# Fitting a nanobody to a strand edge and an acidic helix

The target, the UPF0235 protein DRP63_05390 from a Planctomycetota bacterium, poses a mixed chemical problem. Its site joins an N-terminal strand to a helix near the C-terminus, placing charged side chains beside small nonpolar patches. A binder must cover this surface while compensating the polar groups it takes away from water. Every structure and binding outcome described here is a computational prediction, not a measurement.

Target sequence: MVEIERTSDGAAIVPLLVRAGSRKTRVVGEKNGRLLVEVREKAEGERANNALIRLLAKTFRLPEDGVRIVNGLHSKRKRVLIRLAPTSVAEMLTDLIGQRE

Starting nanobody: QVQLQESGGGLVQAGGSLRLSCAASGTTVSRLTVGWYRQAPGKERELVAGIRSDGSIRYADSVKSRFTISRDNAKNTVYLQMNSLKPEDTAVYYCAAIDDSGIIKIYWGQGTQVTVSS

Modelled complex:
């Protein structure tokens, strides 16, 4: 179960686990309360973070400034702000990923 | 603390009907966003139908006009009426609920088997 937090202005905070340097850039599933995401870019400089932002913006149908890494810029464990209502984010993730692995 | 219990699955001939129930406990169903999902062997889980707390409803294209989702607040239950069933509707059907009581929580039922024979 992905544990989604709410900001004071009504946006969603989504905890992520990021695998950099992967074969594909995609949303994979859920692991230990975090959204599991793969990006092809290696974990060096800003490349993986920029790829992550683009993937999530596409996934949630937002412009890129609707997605921001708020914690863990240099960590595989990140917290990402999504400029959508948390219940909308939860619904989209429930549709996208299976709960029972 | 929300718990979901599916029921109503079974074996049915093509063209038949079934009504699935998703009984909620631990909160009022009217505050939940509830969806039915299904998973056939060898396939990924897919959305079938959903009803949001505000009463808005959505269906997968493959079941539109054949399936109806509804909510009975007095019984704290969400239903999926499945008519004109086809063999390709064979799957385990799961209900899922999104509860927004500060921290967003997603709950899943254990699933109920639907088997449609030709």
């Amino acid at each position: 179960m992905v544990e989604i937090e709410r900001t004071s202005d009504g946006a969603a905070i989504v905890p992520l686990l990021v695998r950099a340097g992967s074969r594909k850039t995609r949303v994979v599933g859920e692991k230990n309360g975090r959204l599991l995401v793969e990006v092809r870019e290696k974990a060096e400089g800003e490349r993986a973070n920029n790829a992550l932002i683009r993937l999530l913006a596409k996934t949630f149908r937002l412009p890129e400034d609707g997605v921001r890494i708020v914690n863990g810029l240099h960590s595989k464990r990140k917290r990402v702000l999504i400029r959508l209502a948390p219940t909308s984010v939860a619904e989209m993730l429930t549709d996208l990923i299976g709960q029972r692995e | 603390q929300v718990q979901l219990q599916e029921s109503g699955g079974g074996l049915v001939q093509a063209g038949g009907s079934l009504r699935l129930s998703c009984a909620a406990s631990g909160t009022t169903v009217s505050r939940l966003t509830v969806g039915w999902y299904r998973q056939a062997p060898g396939k990924e889980r897919e959305l079938v139908a959903g009803i949001r707390s505000d009463g808005s409803i959505r269906y997968a294209d493959s079941v539109k006009s054949r399936f109806t989702i509804s909510r009975d607040n007095a019984k704290n239950t969400v239903y999926l009426q499945m008519n004109s069933l086809k063999p390709e509707d064979t799957a385990v059907y799961y209900c899922a609920a999104i509860d927004d009581s500060g921290i967003i929580k997603i709950y899943w039922g254990q699933g109920t088997q639907v088997t449609v024979s030709s």

Numbering is sequential along each chain and follows no antibody scheme. Initially, the binder's CDR2 residues Arg52 and Arg58 face the acidic helix, and framework residues Tyr37, Arg45 and Trp108 cover its far end and the following loop. CDR3 reaches the target's strand at Ile4 and Arg6. Each step modifies the template, the best design so far, and is compared with it.

## Step 1: R52Y and K105R

With R52Y in CDR2 and K105R in CDR3, the nanobody is predicted to bind more weakly. Arg105 adds a salt bridge to the target's Glu3, but neutral Tyr52 only grazes Glu91, and the binder's Arg58 also loses its bridge to that glutamate. The lost charge pairing may outweigh the gain. The template stays.

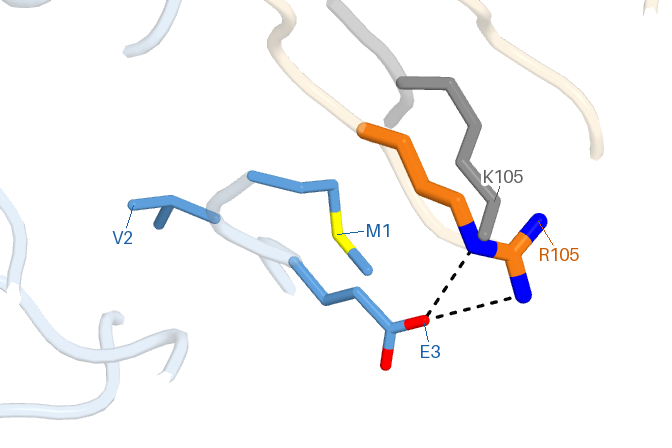
K105R beside the target's Met1, Val2 and Glu3, with the old side chain gray, the new one orange and target residues blue. Only one of the repeated predictions is pictured each time, with dashes for its possible hydrogen bonds; the text goes by what most predictions agree on, which may be fewer bonds.

## Step 2: R58H and I104M

Combining R58H with I104M is expected to hurt greatly. No reliable complex emerges, so the new contacts are unknown. Histidine is shorter than arginine and mostly neutral, a poor substitute opposite the target's Glu91 and Asp95, while methionine puts a longer, flexible chain beside Ile4 and Pro86. Either could be responsible, and neither is kept.

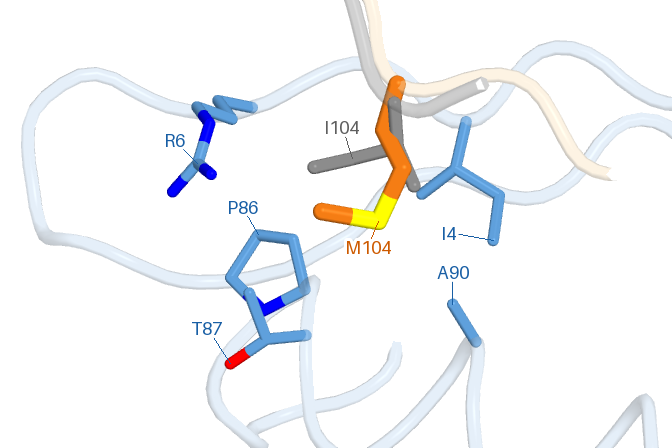
I104M with the target's Ile4, Pro86 and Thr87.

## Step 3: I98N and D100Y

The CDR3 changes I98N and D100Y leave predicted binding about the same. Asn98 trades packing against the target's Ala90 and Glu91 for a hydrogen bond to Thr94. Tyr100 replaces a salt bridge to Arg6 with a backbone hydrogen bond. These exchanges may roughly cancel, and the template is retained.

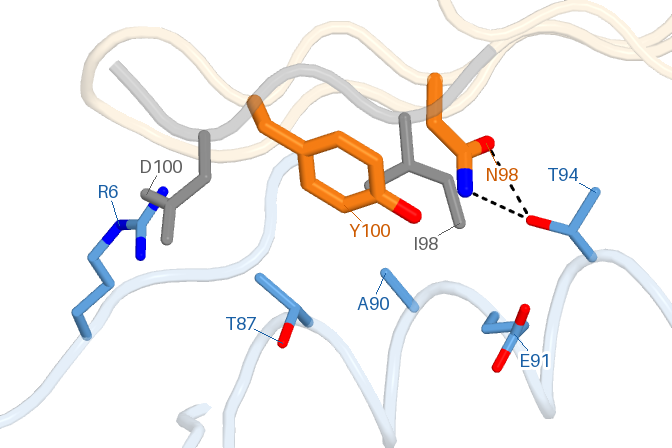
I98N and D100Y with the target's Arg6, Ala90, Glu91 and Thr94.

## Step 4: T33I and K105R

The design carrying T33I and K105R is predicted to bind more tightly. In CDR1, Ile33 rests against the target's Glu91, which threonine hardly reached. Arg105 keeps lysine's contact with Met1 and again pairs with Glu3, this time with Arg52 still in place. Both changes are chemically plausible contributors, and both enter the template.

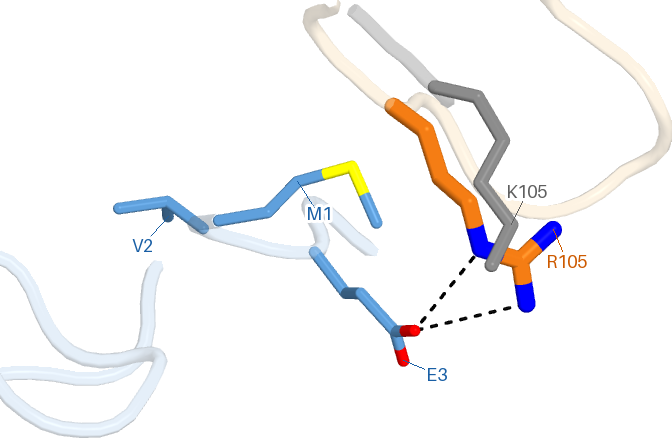
K105R with the target's Met1, Val2 and Glu3.

## Step 5: I104V

On its own, I104V is expected to help. Like isoleucine, Val104 hydrogen-bonds backbone to backbone with the target's Ile4 and lies against Pro86 and Thr87, so the contacts do not explain the gain. Valine remains branched and nonpolar with one carbon fewer, and perhaps fits a confined space more easily. It is carried forward.

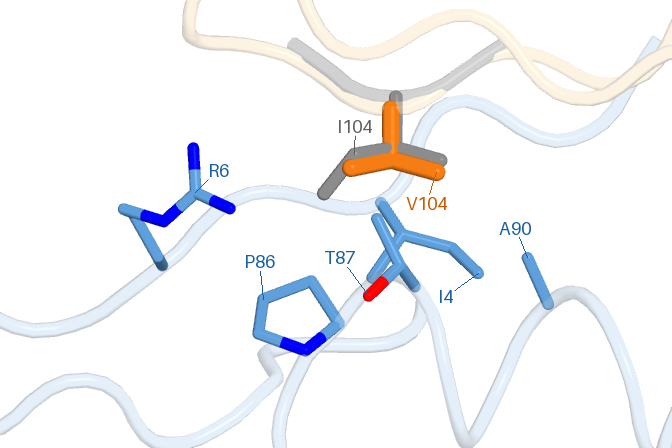
I104V among the target's Ile4, Pro86 and Thr87.

## Step 6: I33H and R58V

After I33H and R58V, the nanobody is predicted to bind far worse. His33, like isoleucine in this template, only brushes the target. Val58 makes no lasting contact, giving up the salt bridges to Glu91 and Asp95, and the binder's Tyr37 loses its hydrogen bond to Asp95. Unpartnered helix acids are a likely cost. The pair is discarded.

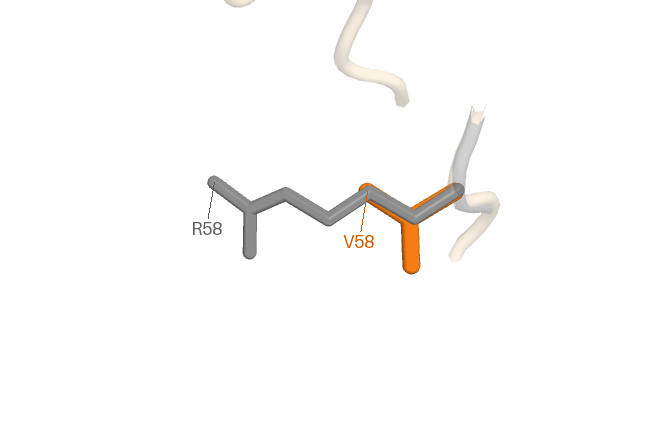
R58V, with the old binder laid onto the new pose and no target residue near enough to draw.

## Step 7: V104Y and R105F

Two aromatic changes in CDR3, V104Y and R105F, are expected to hurt severely. The binder cannot be placed with confidence. Tyrosine may be too bulky beside the target's Pro86, and phenylalanine has no charge to offer Glu3, but their effects cannot be separated. The template is unchanged.

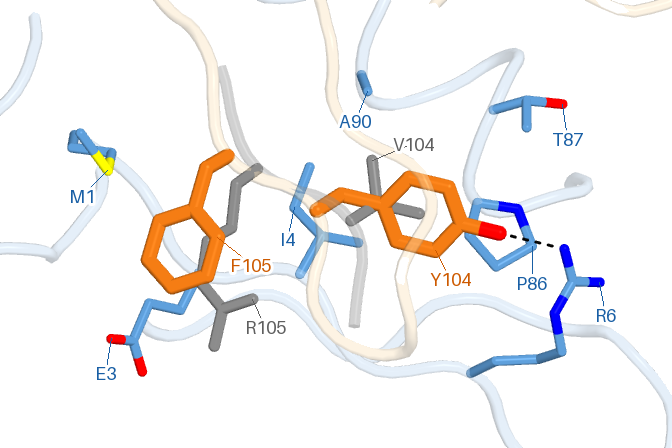
V104Y and R105F with the target's Glu3, Ile4 and Pro86.

## Step 8: I103K and V104I

I103K with V104I is predicted to bind much more weakly. Yet Lys103 gains a salt bridge to the target's Glu3 and reaches Glu5, while Ile104 adds contact with Ile4 and Arg6. These contacts offer no explanation, although the return to isoleucine undoes the favorable change of step 5. Neither change is adopted.

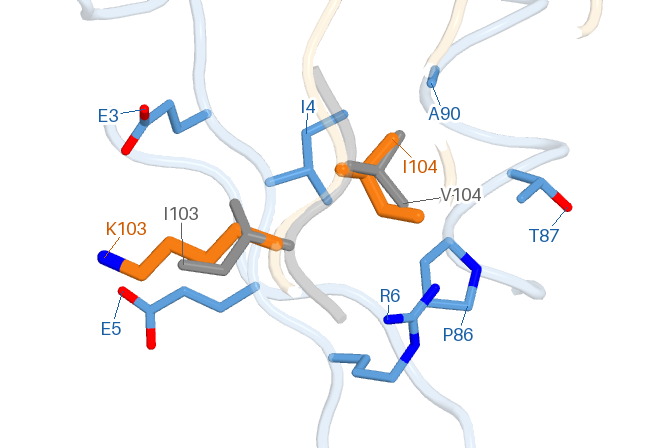
I103K and V104I with the target's Glu3, Ile4, Glu5 and Arg6.

## Step 9: R52K and R105T

With R52K and R105T, the design is predicted to bind worse. Thr105 still touches the target's Met1 and Glu3 but cannot form a salt bridge. Lys52 scarcely reaches Glu91, and the binder's Arg58 lets go of it too, as in step 1. Charge alone seems insufficient at position 52, where arginine's reach and broad guanidinium group may matter. The template keeps both arginines.

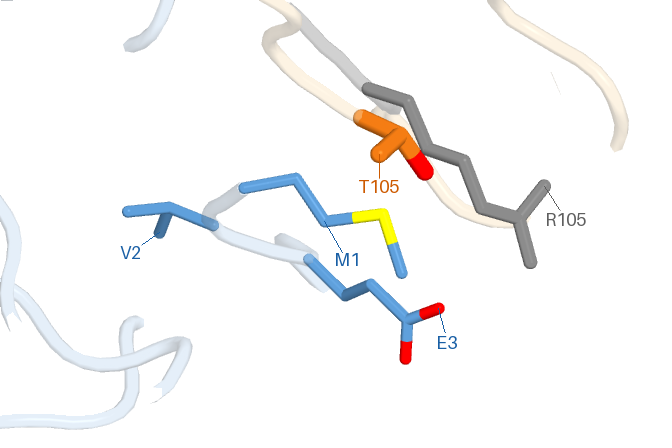
R105T with the target's Met1, Val2 and Glu3.

## Step 10: I33V and R58S

A large loss of predicted binding follows I33V and R58S. Val33 remains at the fringe of the interface, while short, neutral Ser58 reaches neither Glu91 nor Asp95 on the target. Since little else shifts, the missing salt bridges are the likelier cause. The template stands.

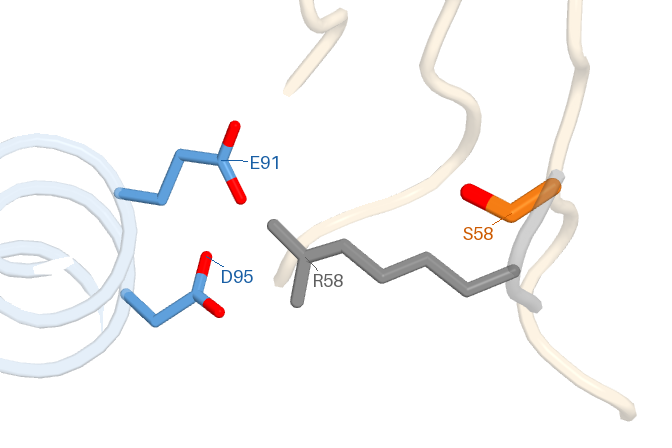
R58S opposite the target's Glu91 and Asp95.

## Step 11: V104T

The single change V104T is expected to hurt considerably. Threonine has nearly valine's shape, with a hydroxyl in place of a methyl. It keeps the backbone bond to the target's Ile4 and the contact with Pro86, but loses Thr87. Elsewhere, the binder's Gly102 releases Arg6 and its Arg58 releases Glu91. This spot apparently suits a nonpolar group, and valine stays.

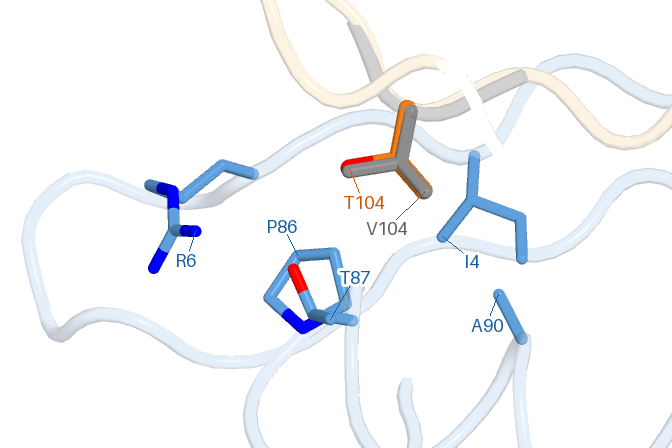
V104T among the target's Ile4, Pro86 and Thr87.

## Step 12: D99F and I106T

The CDR3 pair D99F and I106T is predicted to bind better. Thr106 leaves the target's Ala90, touches Met1 and Thr94, and hydrogen-bonds to Thr94, so here a hydroxyl finds a partner. Position 99 makes no persistent contact as either residue, though it could influence the loop's shape or charge. The credit cannot be divided, and both changes join the template.

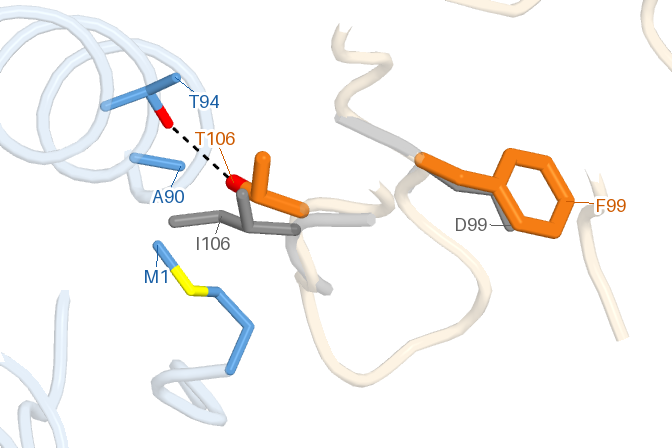
D99F and I106T with the target's Met1, Ala90 and Thr94.

## Step 13: V104A and T106I

Together, V104A and T106I give a design predicted to bind far more weakly. Ala104 keeps the backbone bond to the target's Ile4 but no longer touches Thr87, perhaps leaving space unfilled. Ile106 returns to Ala90 and forfeits the hydrogen bond to Thr94. Both changes are dropped.

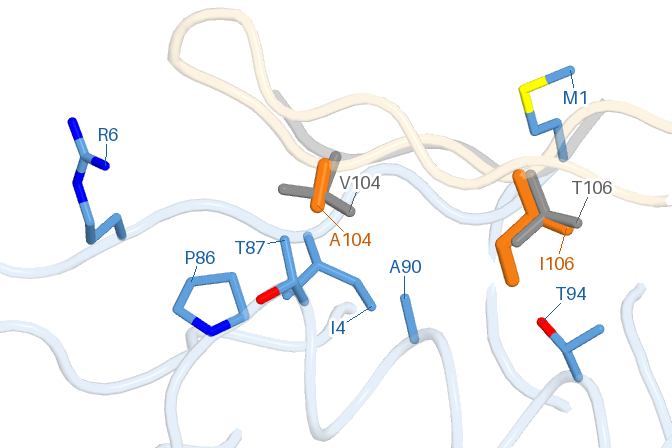
V104A and T106I with the target's Ile4, Thr87, Ala90 and Thr94.

## Step 14: I33L and I98L

Though chemically conservative, I33L and I98L are expected to hurt greatly. Leu33 shifts from the target's Thr87 to Glu91, and Leu98 still covers Ala90 and Glu91. The binder's Arg52 and Thr106 lose some packing against the helix. Different branching may disturb these neighbors, but the contacts hardly account for so large an effect. The isoleucines remain.

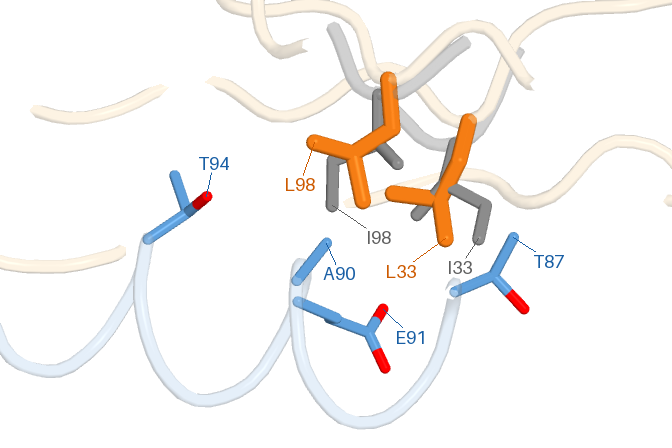
I33L and I98L with the target's Thr87, Ala90 and Glu91.

## Step 15: I33A and R58V

The nanobody with I33A and R58V is predicted to bind worse. Val58 again loses both helix acids, and Ala33 touches the target's Glu91 in place of Thr87. The binder's Arg52 switches its salt bridge from Glu91 to Asp95, while its Ser53 hydrogen-bonds to Glu91. This rearrangement may compensate in part, but the template is kept.

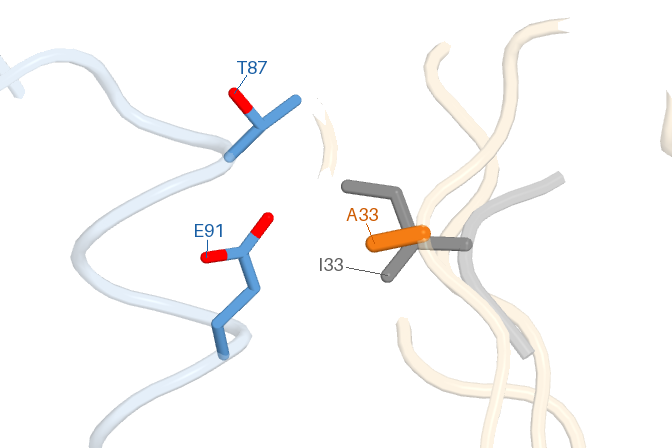
I33A with the target's Thr87 and Glu91.

## Step 16: R52I and D100I

R52I combined with D100I is expected to hurt badly. The prediction yields no trustworthy arrangement of the two proteins. Isoleucine can replace neither Arg52's salt bridge to the target's Glu91 nor Asp100's to Arg6, and losing both may leave the binder poorly anchored. Neither change is carried forward.

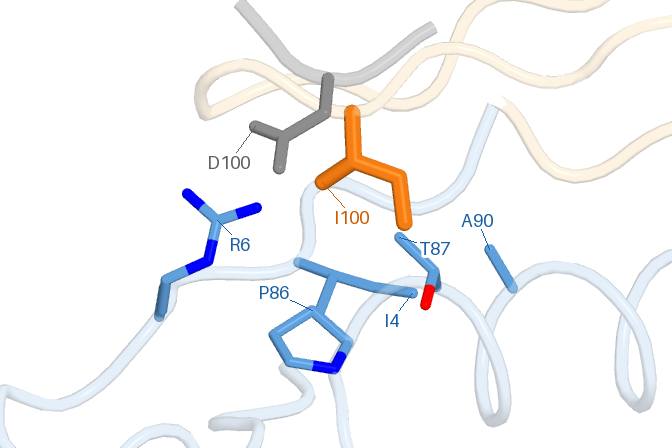
D100I with the target's Arg6, Pro86 and Thr87.

## Step 17: V104I and T106I

Restoring the starting residues through V104I and T106I gives a design predicted to bind much worse. Ile104 exchanges contact with the target's Thr87 for side-chain contact with Ile4, Ile106 loses the hydrogen bond to Thr94, and the binder's Gly102 no longer holds Arg6. The result agrees with steps 5 and 12, and the template stays.

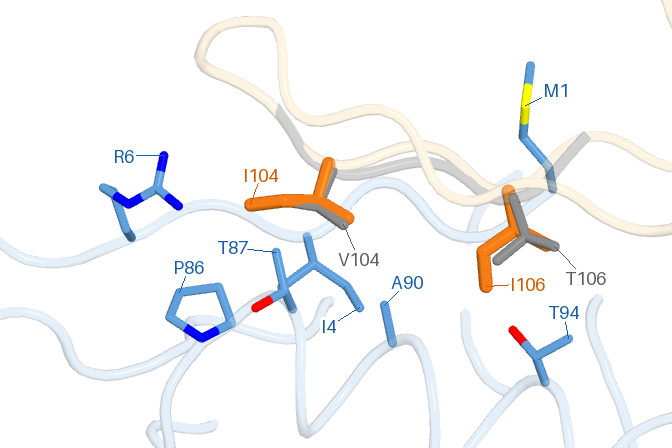
V104I and T106I with the target's Ile4, Pro86, Ala90 and Thr94.

## The resulting design

The best design is the template from step 12, carrying T33I, D99F, I104V, K105R and I106T. Its interface is modelled with confidence, and it is predicted to bind far more tightly than the starting nanobody.

Final nanobody: QVQLQESGGGLVQAGGSLRLSCAASGTTVSRLIVGWYRQAPGKERELVAGIRSDGSIRYADSVKSRFTISRDNAKNTVYLQMNSLKPEDTAVYYCAAIFDSGIVRTYWGQGTQVTVSS

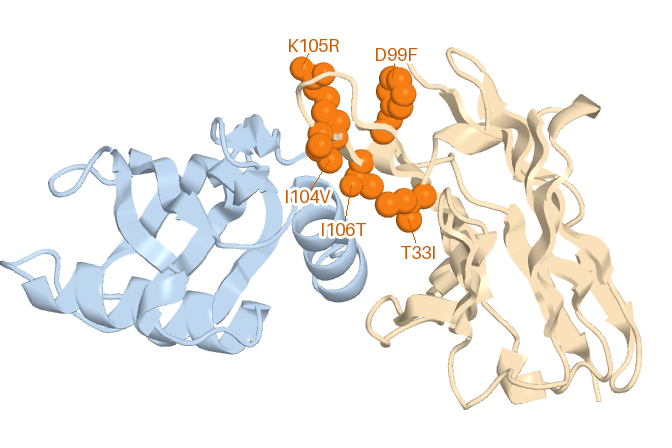
The final complex, with the target pale blue, the binder pale orange and side chains that differ from the start as orange spheres.

## What this target wants

Along the helix, the predictions favor arginines at binder positions 52 and 58, facing the target's Glu91 and Asp95. Every design replacing either fares worse, although each also carries a second change. Isoleucines at 33 and 98 supply neighboring packing, and the untested framework residues Tyr37 and Trp108 cover Thr94.

At the strand, the clearest predicted preference is for valine at binder position 104, bonded through its backbone to the target's Ile4 and set against Pro86 and Thr87. It outperforms both the larger isoleucine and the polar threonine in single changes. Around it, the favored design pairs Arg105 with the target's Glu3, Thr106 with Thr94, and Asp100 with Arg6, though that last salt bridge appears replaceable. The role of the binder's Phe99 is unresolved.

The predictions argue against short or neutral residues opposite the helix acids, and against making position 104 larger, smaller or more polar. They also caution against assuming that a conservative change is harmless, or that an added salt bridge ensures a better design.